Side-chain replacements in a minibinder against a Xylariales RlpA-like protein

The target was the RlpA-like protein double-psi beta-barrel domain-containing protein from Xylariales.

Target sequence: MAPITKTLLLLAAAAARQALAYSGDMTYYAPGLGACGKWNTEADHIVALSPAEYGYDANPNNAKVCGRTINIHYNGQTASATVVDRCQGCASGSIDVSPAVFRSLAPLDKGRVKVTWGYTGANAVRVEDLGAGEIRLKLVEEVNEEYTNFQNATEGEL

Starting binder sequence: MSLFEELVKLAEKGNDSKKAQDKLREKAKTEEGKKEVKEALKKAAEELKKNPDSPAGRFYLRNSRGLDGMTSEQLDERVKQYEEAAKK

Modelled complex:
Amino acid sequence: MAPITKTLLLLAAAAARQALAYSGDMTYYAPGLGACGKWNTEADHIVALSPAEYGYDANPNNAKVCGRTINIHYNGQTASATVVDRCQGCASGSIDVSPAVFRSLAPLDKGRVKVTWGYTGANAVRVEDLGAGEIRLKLVEEVNEEYTNFQNATEGEL
Amino acid sequence: MSLFEELVKLAEKGNDSKKAQDKLREKAKTEEGKKEVKEALKKAAEELKKNPDSPAGRFYLRNSRGLDGMTSEQLDERVKQYEEAAKK
């Protein structure tokens, strides 16, 4: 009984992190030069965030969310997308994705669907075994290097 | 017809951002075109400040995402980003 209880606590911690995910509408658009300063196409798996989530940096190329990855959940399906843009007309929690991302989750003719989403890797949980049947759940915050890797990867193609 | 006027016409239909972005990218292939792109983006940014609900304002918000408040130097950087996109 006690070992199952500690396994349930681990699952509950992971679920609590998922409960901090965003929710809103998902639409799609034809990408081009995004706020992060890179060109993308309709086939790229990319997302534009609302101003509330993107931020209000004077130079939008400098937003810390640029290059971060999100997971999008719709109707039991999941898709990943890279943040490349700001959707100025999006309400907080709503996202605007490439047609490739949208089509992986829903038919394009739906146009707008309700989703939840969250950043990948930001909510890693490590299990520490303290002995005597005790477990500590340690939340590990991911470092900010993901958007740096996005920038380096595109520079490598130049 | 100026590049700015062409972009405004695209915005009047609730706009197709792909057509506007492709037009900007094509123009950025030449030095003369880059000057046109900068001027069009500058006019769109100015119109956004005066009347954000205008067709030019909607174009600026959608097709130049994140340009609100950019300096002339930042607009130069954006034009270079269109030029880079044109080189594929």
């Amino acid at each position: 009984m006690a070992p199952i209880t500690k396994t349930l606590l681990l699952l509950a911690a992971a679920a609590a992190r998922q409960a901090l995910a965003y929710s809103g509408d998902m639409t799609y658009y034809a990408p081009g030069l995004g706020a992060c300063g890179k060109w993308n196409t309709e086939a790229d798996h990319i997302v534009a965030l609302s101003p509330a989530e993107y931020g209000y940096d004077a130079n939008p190329n400098n937003a810390k969310v640029c290059g971060r990855t999100i997971n999008i959940h719709y109707n039991g399906q999941t898709a990943s997308a890279t943040v490349v843009d700001r959707c100025q007309g999006c309400a907080s929690g709503s996202i605007d994705v490439s047609p490739a991302v949208f089509r992986s989750l829903a038919p394009l003719d739906k146009g707008r669907v309700k989703v939840t989403w969250g950043y990948t890797g930001a909510n890693a949980v490590r299990v520490e075994d303290l002995g005597a049947g005790e477990i500590r759940l340690k939340l590990v915050e991911e470092v900010n290097e993901e958007y740096t890797n996005f920038q380096n990867a595109t520079e490598g193609e130049l | 017809m100026s590049l700015f006027e062409e972009l405004v016409k695209l915005a009047e239909k609730g706009n197709d951002s792909k057509k506007a972005q492709d037009k900007l990218r094509e123009k950025a292939k030449t030095e003369e075109g880059k000057k046109e792109v900068k001027e069009a983006l500058k006019k769109a940014a100015e119109e956004l400040k005066k009347n954000p609900d205008s067709p030019a304002g909607r174009f600026y918000l959608r097709n130049s995402r994140g340009l609100d408040g950019m300096t002339s130097e930042q607009l130069d950087e954006r034009v270079k980003q269109y030029e880079e996109a044109a080189k594929k």

All structures and effects described here were predicted by computation, and none was measured.

The first variant, R65K/M70G, was predicted to bind far worse than the starting design, which remained the incumbent. Binder loop residue R65 had formed salt bridges with target D85 and D96, hydrogen-bonded to the backbone of target R86, and packed against target Y29, D85 and C87. Binder M70 had rested on target P60. The variant had no reliable placement on the target, perhaps because lysine cannot reproduce arginine's spread of hydrogen bonds and glycine has no side chain to pack.

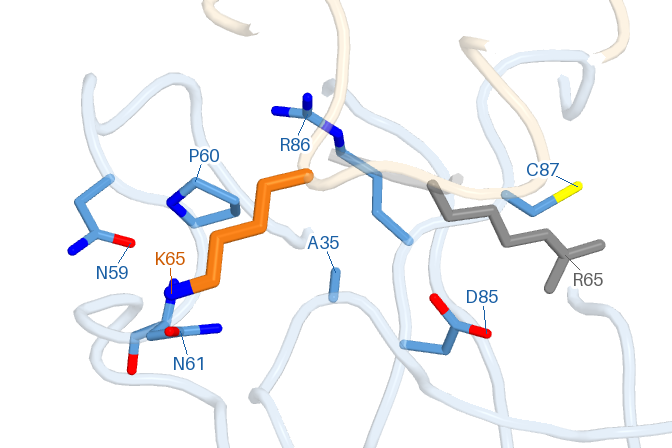
R65K overlaid on the earlier pose near target D85, R86 and C87, with the old side chain gray, the new one orange and target residues blue. In every panel, a dashed line is a polar contact in that particular model; the text goes by what most predictions agree on, which may be fewer bonds.

L61R/D68Q was computed to be strongly unfavorable. Binder L61, in helix 4, had packed against target Q88, and binder loop residue D68 had paired with target R86. No dependable complex emerged. Removing an acid and adding a base near a target arginine may have spoiled the charge match.

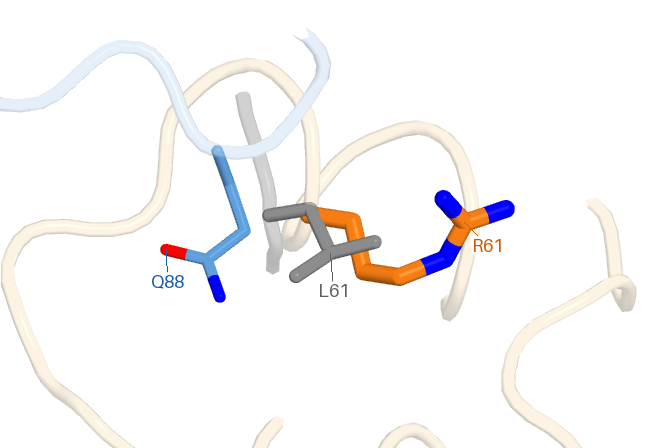
L61R overlaid on the earlier pose beside target Q88.

S17V/R25V/D68Q/Y82L was expected to hurt badly. In the incumbent, binder S17 hydrogen-bonded to the backbone of target A30, binder R25 and Y82 lay against target W39, and Y82 also met target L33. Valine lacks serine's hydroxyl, leucine lacks tyrosine's ring, and glutamine cannot form the salt bridge to target R86. Any of these losses could explain why the binding mode became uncertain.

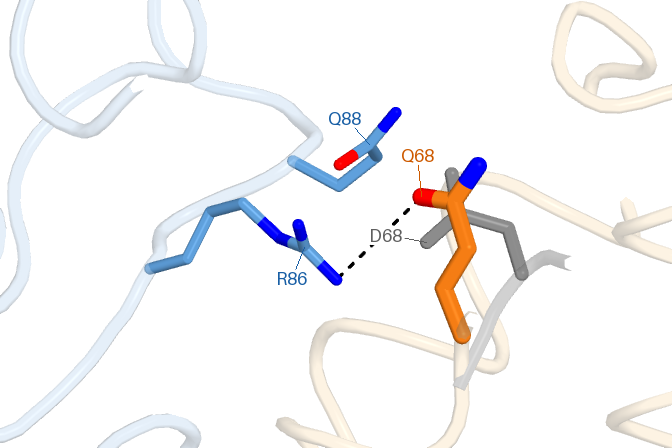
D68Q with target R86 and Q88.

Much worse binding was predicted for Q21I/L61Q/R65K/M70Q. Binder Q21, in helix 2, had packed against target G32 and W39 and hydrogen-bonded to the backbone of target L33, which an isoleucine side chain cannot do. The other replacements altered the residues facing target Q88, D85 and P60. Without a trustworthy pose, their contributions could not be separated.

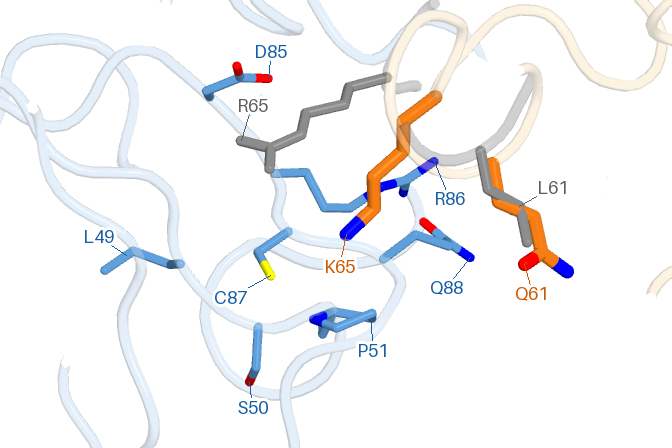
R65K and L61Q superimposed on the earlier pose near target D85, R86, C87 and Q88.

The variant R65K/G66L/E84W was computed to be highly unfavorable. Binder G66 had only grazed target P60 and R86, and binder E84, in helix 5, had no lasting contact. The new contacts could not be established. Besides losing the arginine that engaged target D85, the loop may have needed the backbone freedom of glycine.

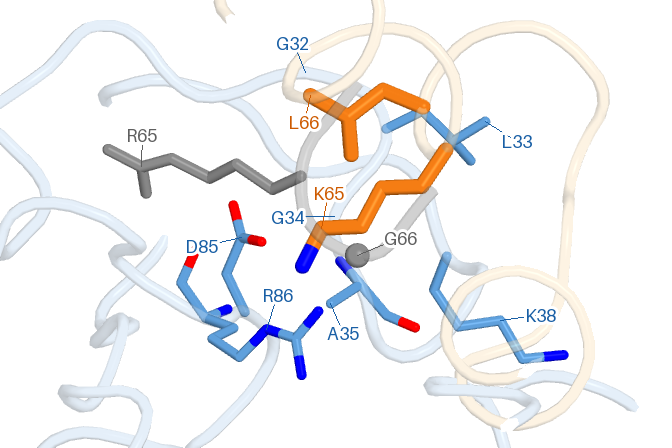
R65K and G66L on the earlier pose, with target L33, G34, A35, D85 and R86.

R65N/R78M was predicted to bind far worse. Asparagine is short and neutral, so it could not replace the salt bridges of binder R65. Binder R78, in helix 5, had leaned on target L33, a contact that methionine might in principle keep, but the variant's position was too uncertain to tell.

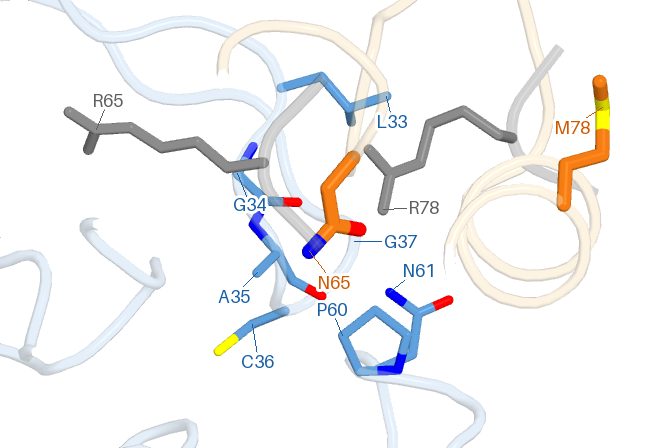
R65N and R78M overlaid on the earlier pose near target L33, G34, A35, P60 and N61.

Together, Q21L/R62W/E77Q were expected to hurt greatly. Binder R62 had no persistent partner, and binder E77 only brushed target N59 and N61. The clearest loss was therefore the amide of binder Q21, which had bonded to the backbone of target L33. The bulky new tryptophan may also have interfered, though no convincing complex was available to show it.

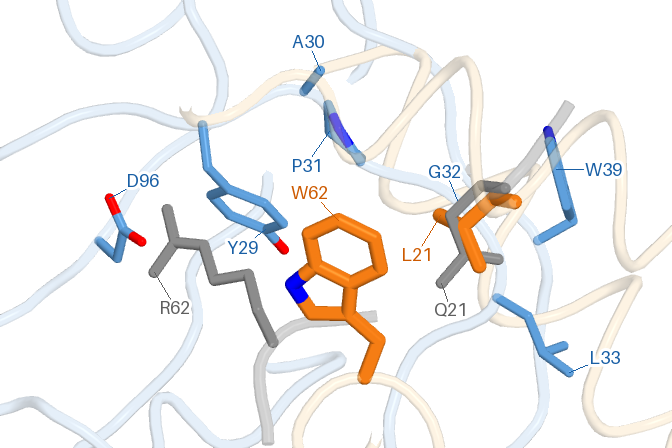
R62W and Q21L on the earlier pose, with target Y29, G32, L33, W39 and D96.

R25E/Q74I/R78G was computed to be very unfavorable. It reversed the charge of the binder residue lying on target W39, removed a side chain from target L33, and put a branched residue where binder Q74 had lightly touched target A58 and N59. The binder found no well-defined position. Glycine may also have weakened helix 5.

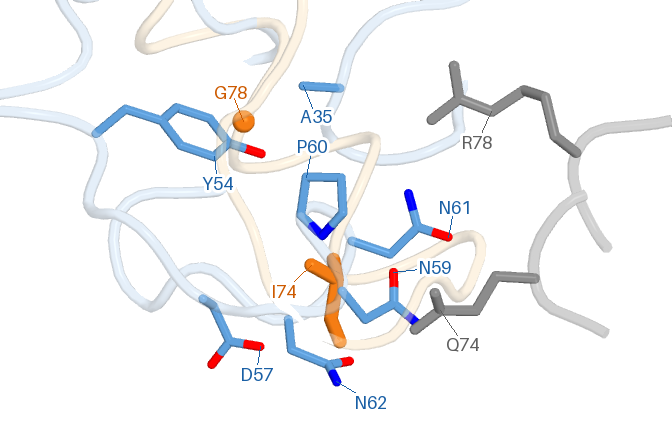
R78G and Q74I superimposed on the earlier pose near target A35, N59, P60 and N61.

Q21E/R62T was predicted to bind about as well as the incumbent and was not carried forward. Binder E21 kept the packing against target G32 and W39 and was still modelled with a hydrogen bond to the backbone of target L33. Binder position 62 made no steady contact before or after. Glutamate's close resemblance in shape to glutamine probably preserved the fit.

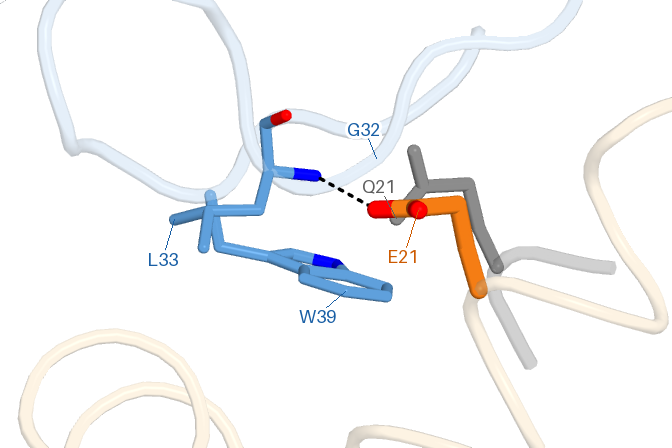
Q21E with target G32, L33 and W39.

Q21N/D22E/E77Q was expected to help, and this variant became the incumbent. Binder Q77 hydrogen-bonded to target N59 and N61, which the glutamate had hardly reached. An amide can both donate and accept hydrogen bonds, making it a natural partner for asparagines. The shorter binder N21 still packed against target G32 and W39, though without the bond to target L33, and binder position 22 remained at the edge of target W39. Q77 was the likeliest source of the gain, but it was not tested alone and had not rescued Q21L/R62W.

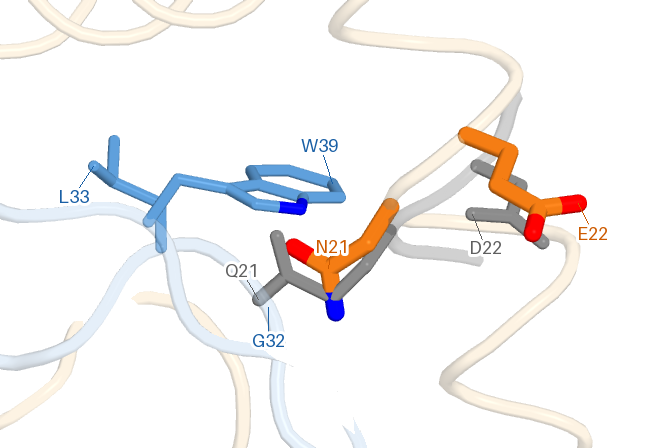
Q21N and D22E with target G32, L33 and W39.

On that background, E22M/R25F/L67W was predicted to bind much worse. Binder R25 had rested on target W39, with binder E22 marginally involved, while binder loop residue L67 packed against target P60. No credible arrangement was obtained. Aromatic rings often pair well with tryptophan and proline, but these may have been too bulky or rigid for the space.

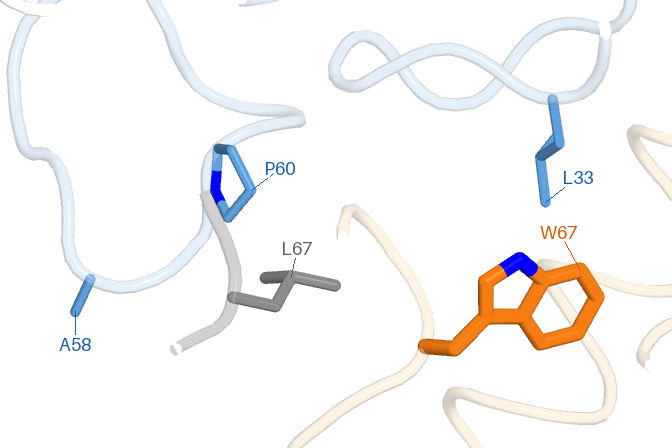
L67W overlaid on the earlier pose near target L33, A58 and P60.

N15D/Q74M was computed to be favorable, and both replacements were kept. In the incumbent, binder Q74 had hydrogen-bonded to the backbone of target A58, whereas M74 packed against target N59. Binder loop position 15 had no regular contact in either form. Elsewhere, binder R65 gained packing against target Y29, and the backbone of binder G66 gained a hydrogen bond to target R86. The flexible methionine may have let the interface settle more closely, although an indirect effect of D15 was also possible.

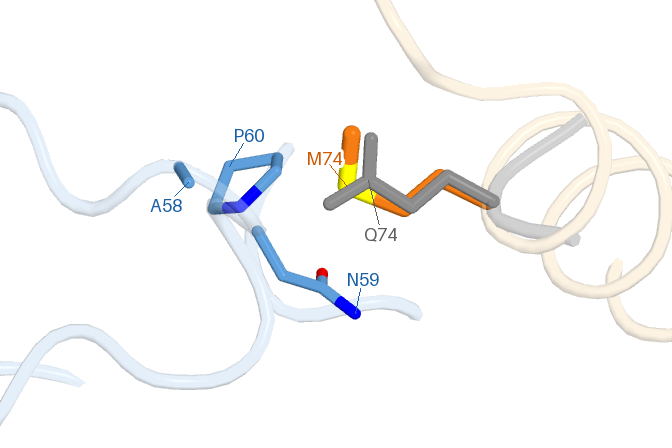
Q74M with target A58, N59 and P60, the old binder overlaid on the new pose.

R25I/R65N/E84L was expected to hurt severely. Binder R65 had held a salt bridge to target D85 while packing against target Y29, A35 and D85. Binder R25 had covered target W39, and binder E84 had no stable partner. The variant could not be placed reliably, consistent with a need for one or both long arginine side chains.

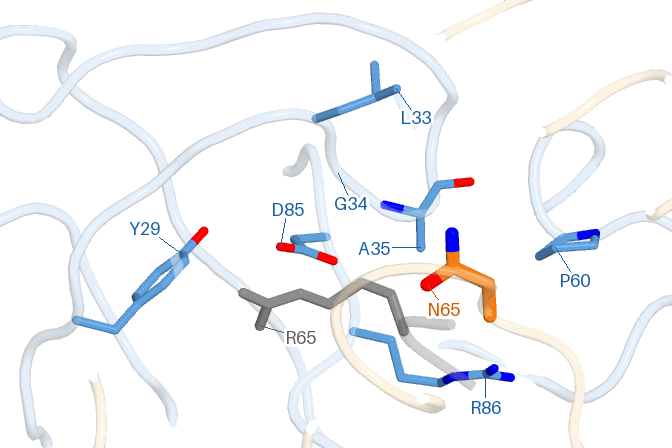
R65N with target Y29, A35, D85 and R86.

The prediction for D16E/N21Q/L67F was far worse binding. Binder position 16 lost a faint contact with target A30. Binder N21, which in this incumbent did bond to the backbone of target L33, had packed against target G32 and W39; Q21 kept the bond and G32 but lost W39. Binder F67 lay on target P60 as leucine had. The lost tryptophan contact may have mattered, but glutamine had reached it in the starting design, and these small shifts did not fully explain so large a drop.

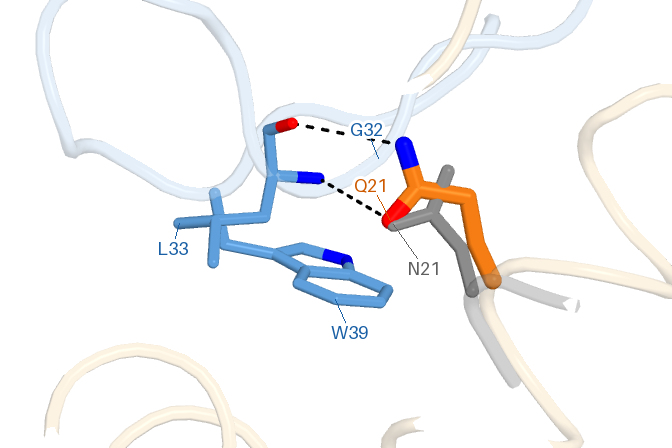
N21Q with target G32, L33 and W39.

R65K/R78L was computed to be strongly unfavorable. By now binder R78 both packed against target L33 and hydrogen-bonded to the backbone of target L33 and G34, bonds that a leucine side chain cannot make. Lysine retained the positive charge that binder R65 had offered target D85, yet no secure pose resulted. Charge there and nonpolar bulk at binder position 78 were apparently not enough.

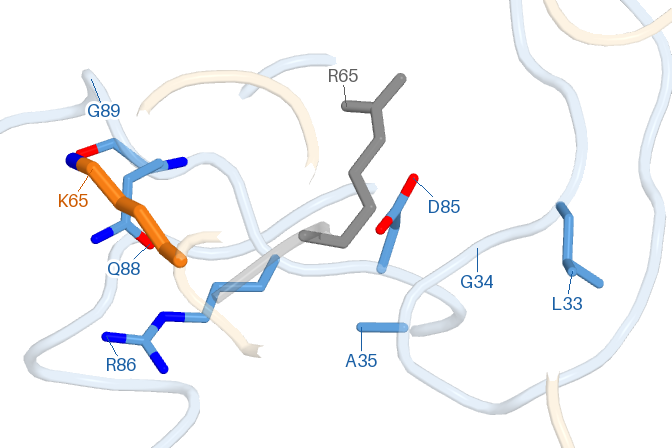
R65K on the earlier pose, with target G34, A35, D85 and R86.

The combination L67T/M74I/K80Y/A85V was predicted to bind far worse. Binder L67, M74 and A85 had packed against target P60, N59 and W39, respectively, while binder K80 made no consistent contact. The variant's own contacts were unresolved. Threonine offers less nonpolar surface, isoleucine lacks methionine's reach, and valine may have crowded the target tryptophan.

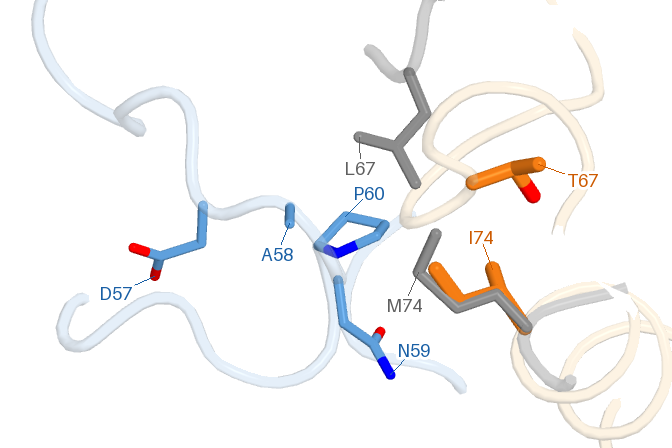
L67T and M74I superimposed on the earlier pose near target A58, N59 and P60.

N21L/R65E/Q77R was expected to hurt a great deal. It removed the binder amide that bonded to target L33, put a negative charge where arginine had paired with target D85, and exchanged the partner of target N59 and N61 for a longer, charged residue. Repulsion from target D85 was a plausible cause, but the complex was too uncertain to confirm it.

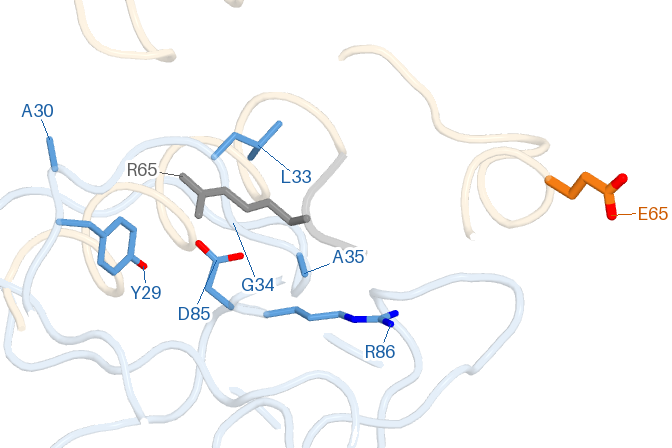
R65E overlaid on the earlier pose near target Y29, A35, D85 and R86.

L48Y/L61M/L67F/K88Q was predicted to bind better and became the incumbent. Binder F67 kept leucine's contact with target P60. Binder M61 and Q88 made new, glancing contacts with target Q88 and W39, respectively, and binder position 48, in helix 3, still had no steady contact. Meanwhile binder R65 lost its packing against target Y29 and D85, and binder G66 lost its bond to target R86. A ring against proline may have helped, but L67F had also appeared in a much poorer variant, and the contacts did not clearly explain the gain.

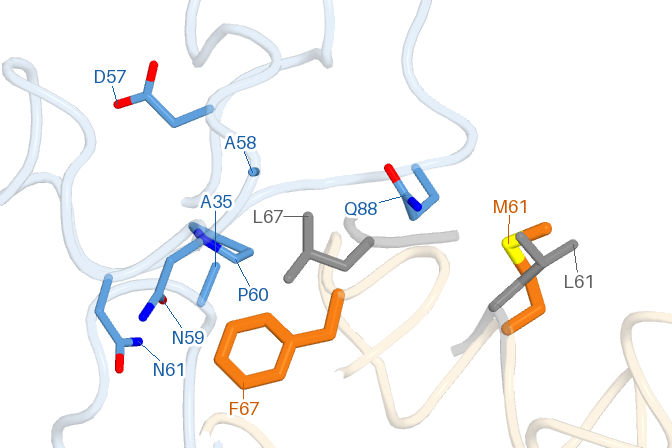
L67F and L61M with target N59, P60, N61 and Q88.

This variant was the best overall and was predicted to bind far better than the starting design. It carried N15D/Q21N/D22E/L48Y/L61M/L67F/Q74M/E77Q/K88Q, and its interface was modelled with confidence.

Final binder sequence: MSLFEELVKLAEKGDDSKKANEKLREKAKTEEGKKEVKEALKKAAEEYKKNPDSPAGRFYMRNSRGFDGMTSEMLDQRVKQYEEAAKQ

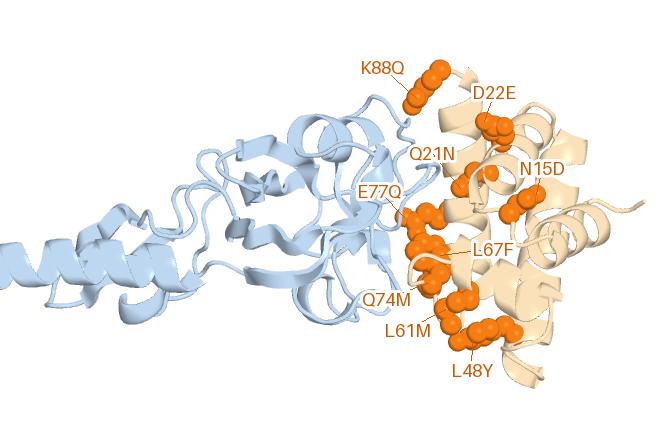
The whole final complex, with the target pale blue, the binder pale orange and side chains that differ from the start as orange spheres.

Against this site, made mostly of loops, the predictions favored arginine at binder position 65, to pair with target D85 and reach the backbone of target R86, and at position 78, to bond to the backbone of target L33 and G34. They favored surrounding target W39 with binder N21, R25, an aromatic Y82 and a small A85, while binder K18 paired with target E42. Target N59 and N61 were matched by the amides of binder Q77 and Q81 and a flexible M74, and target P60 by leucine or phenylalanine at binder position 67.

The predictions disfavored every variant that replaced binder R25, R65 or R78, even with lysine at 65. The same held for leucine or isoleucine at binder position 21, tryptophan or threonine at 67, glutamine at 68 and isoleucine at 74. Because each of these came with other replacements, they are patterns to avoid, and their individual costs remain unknown.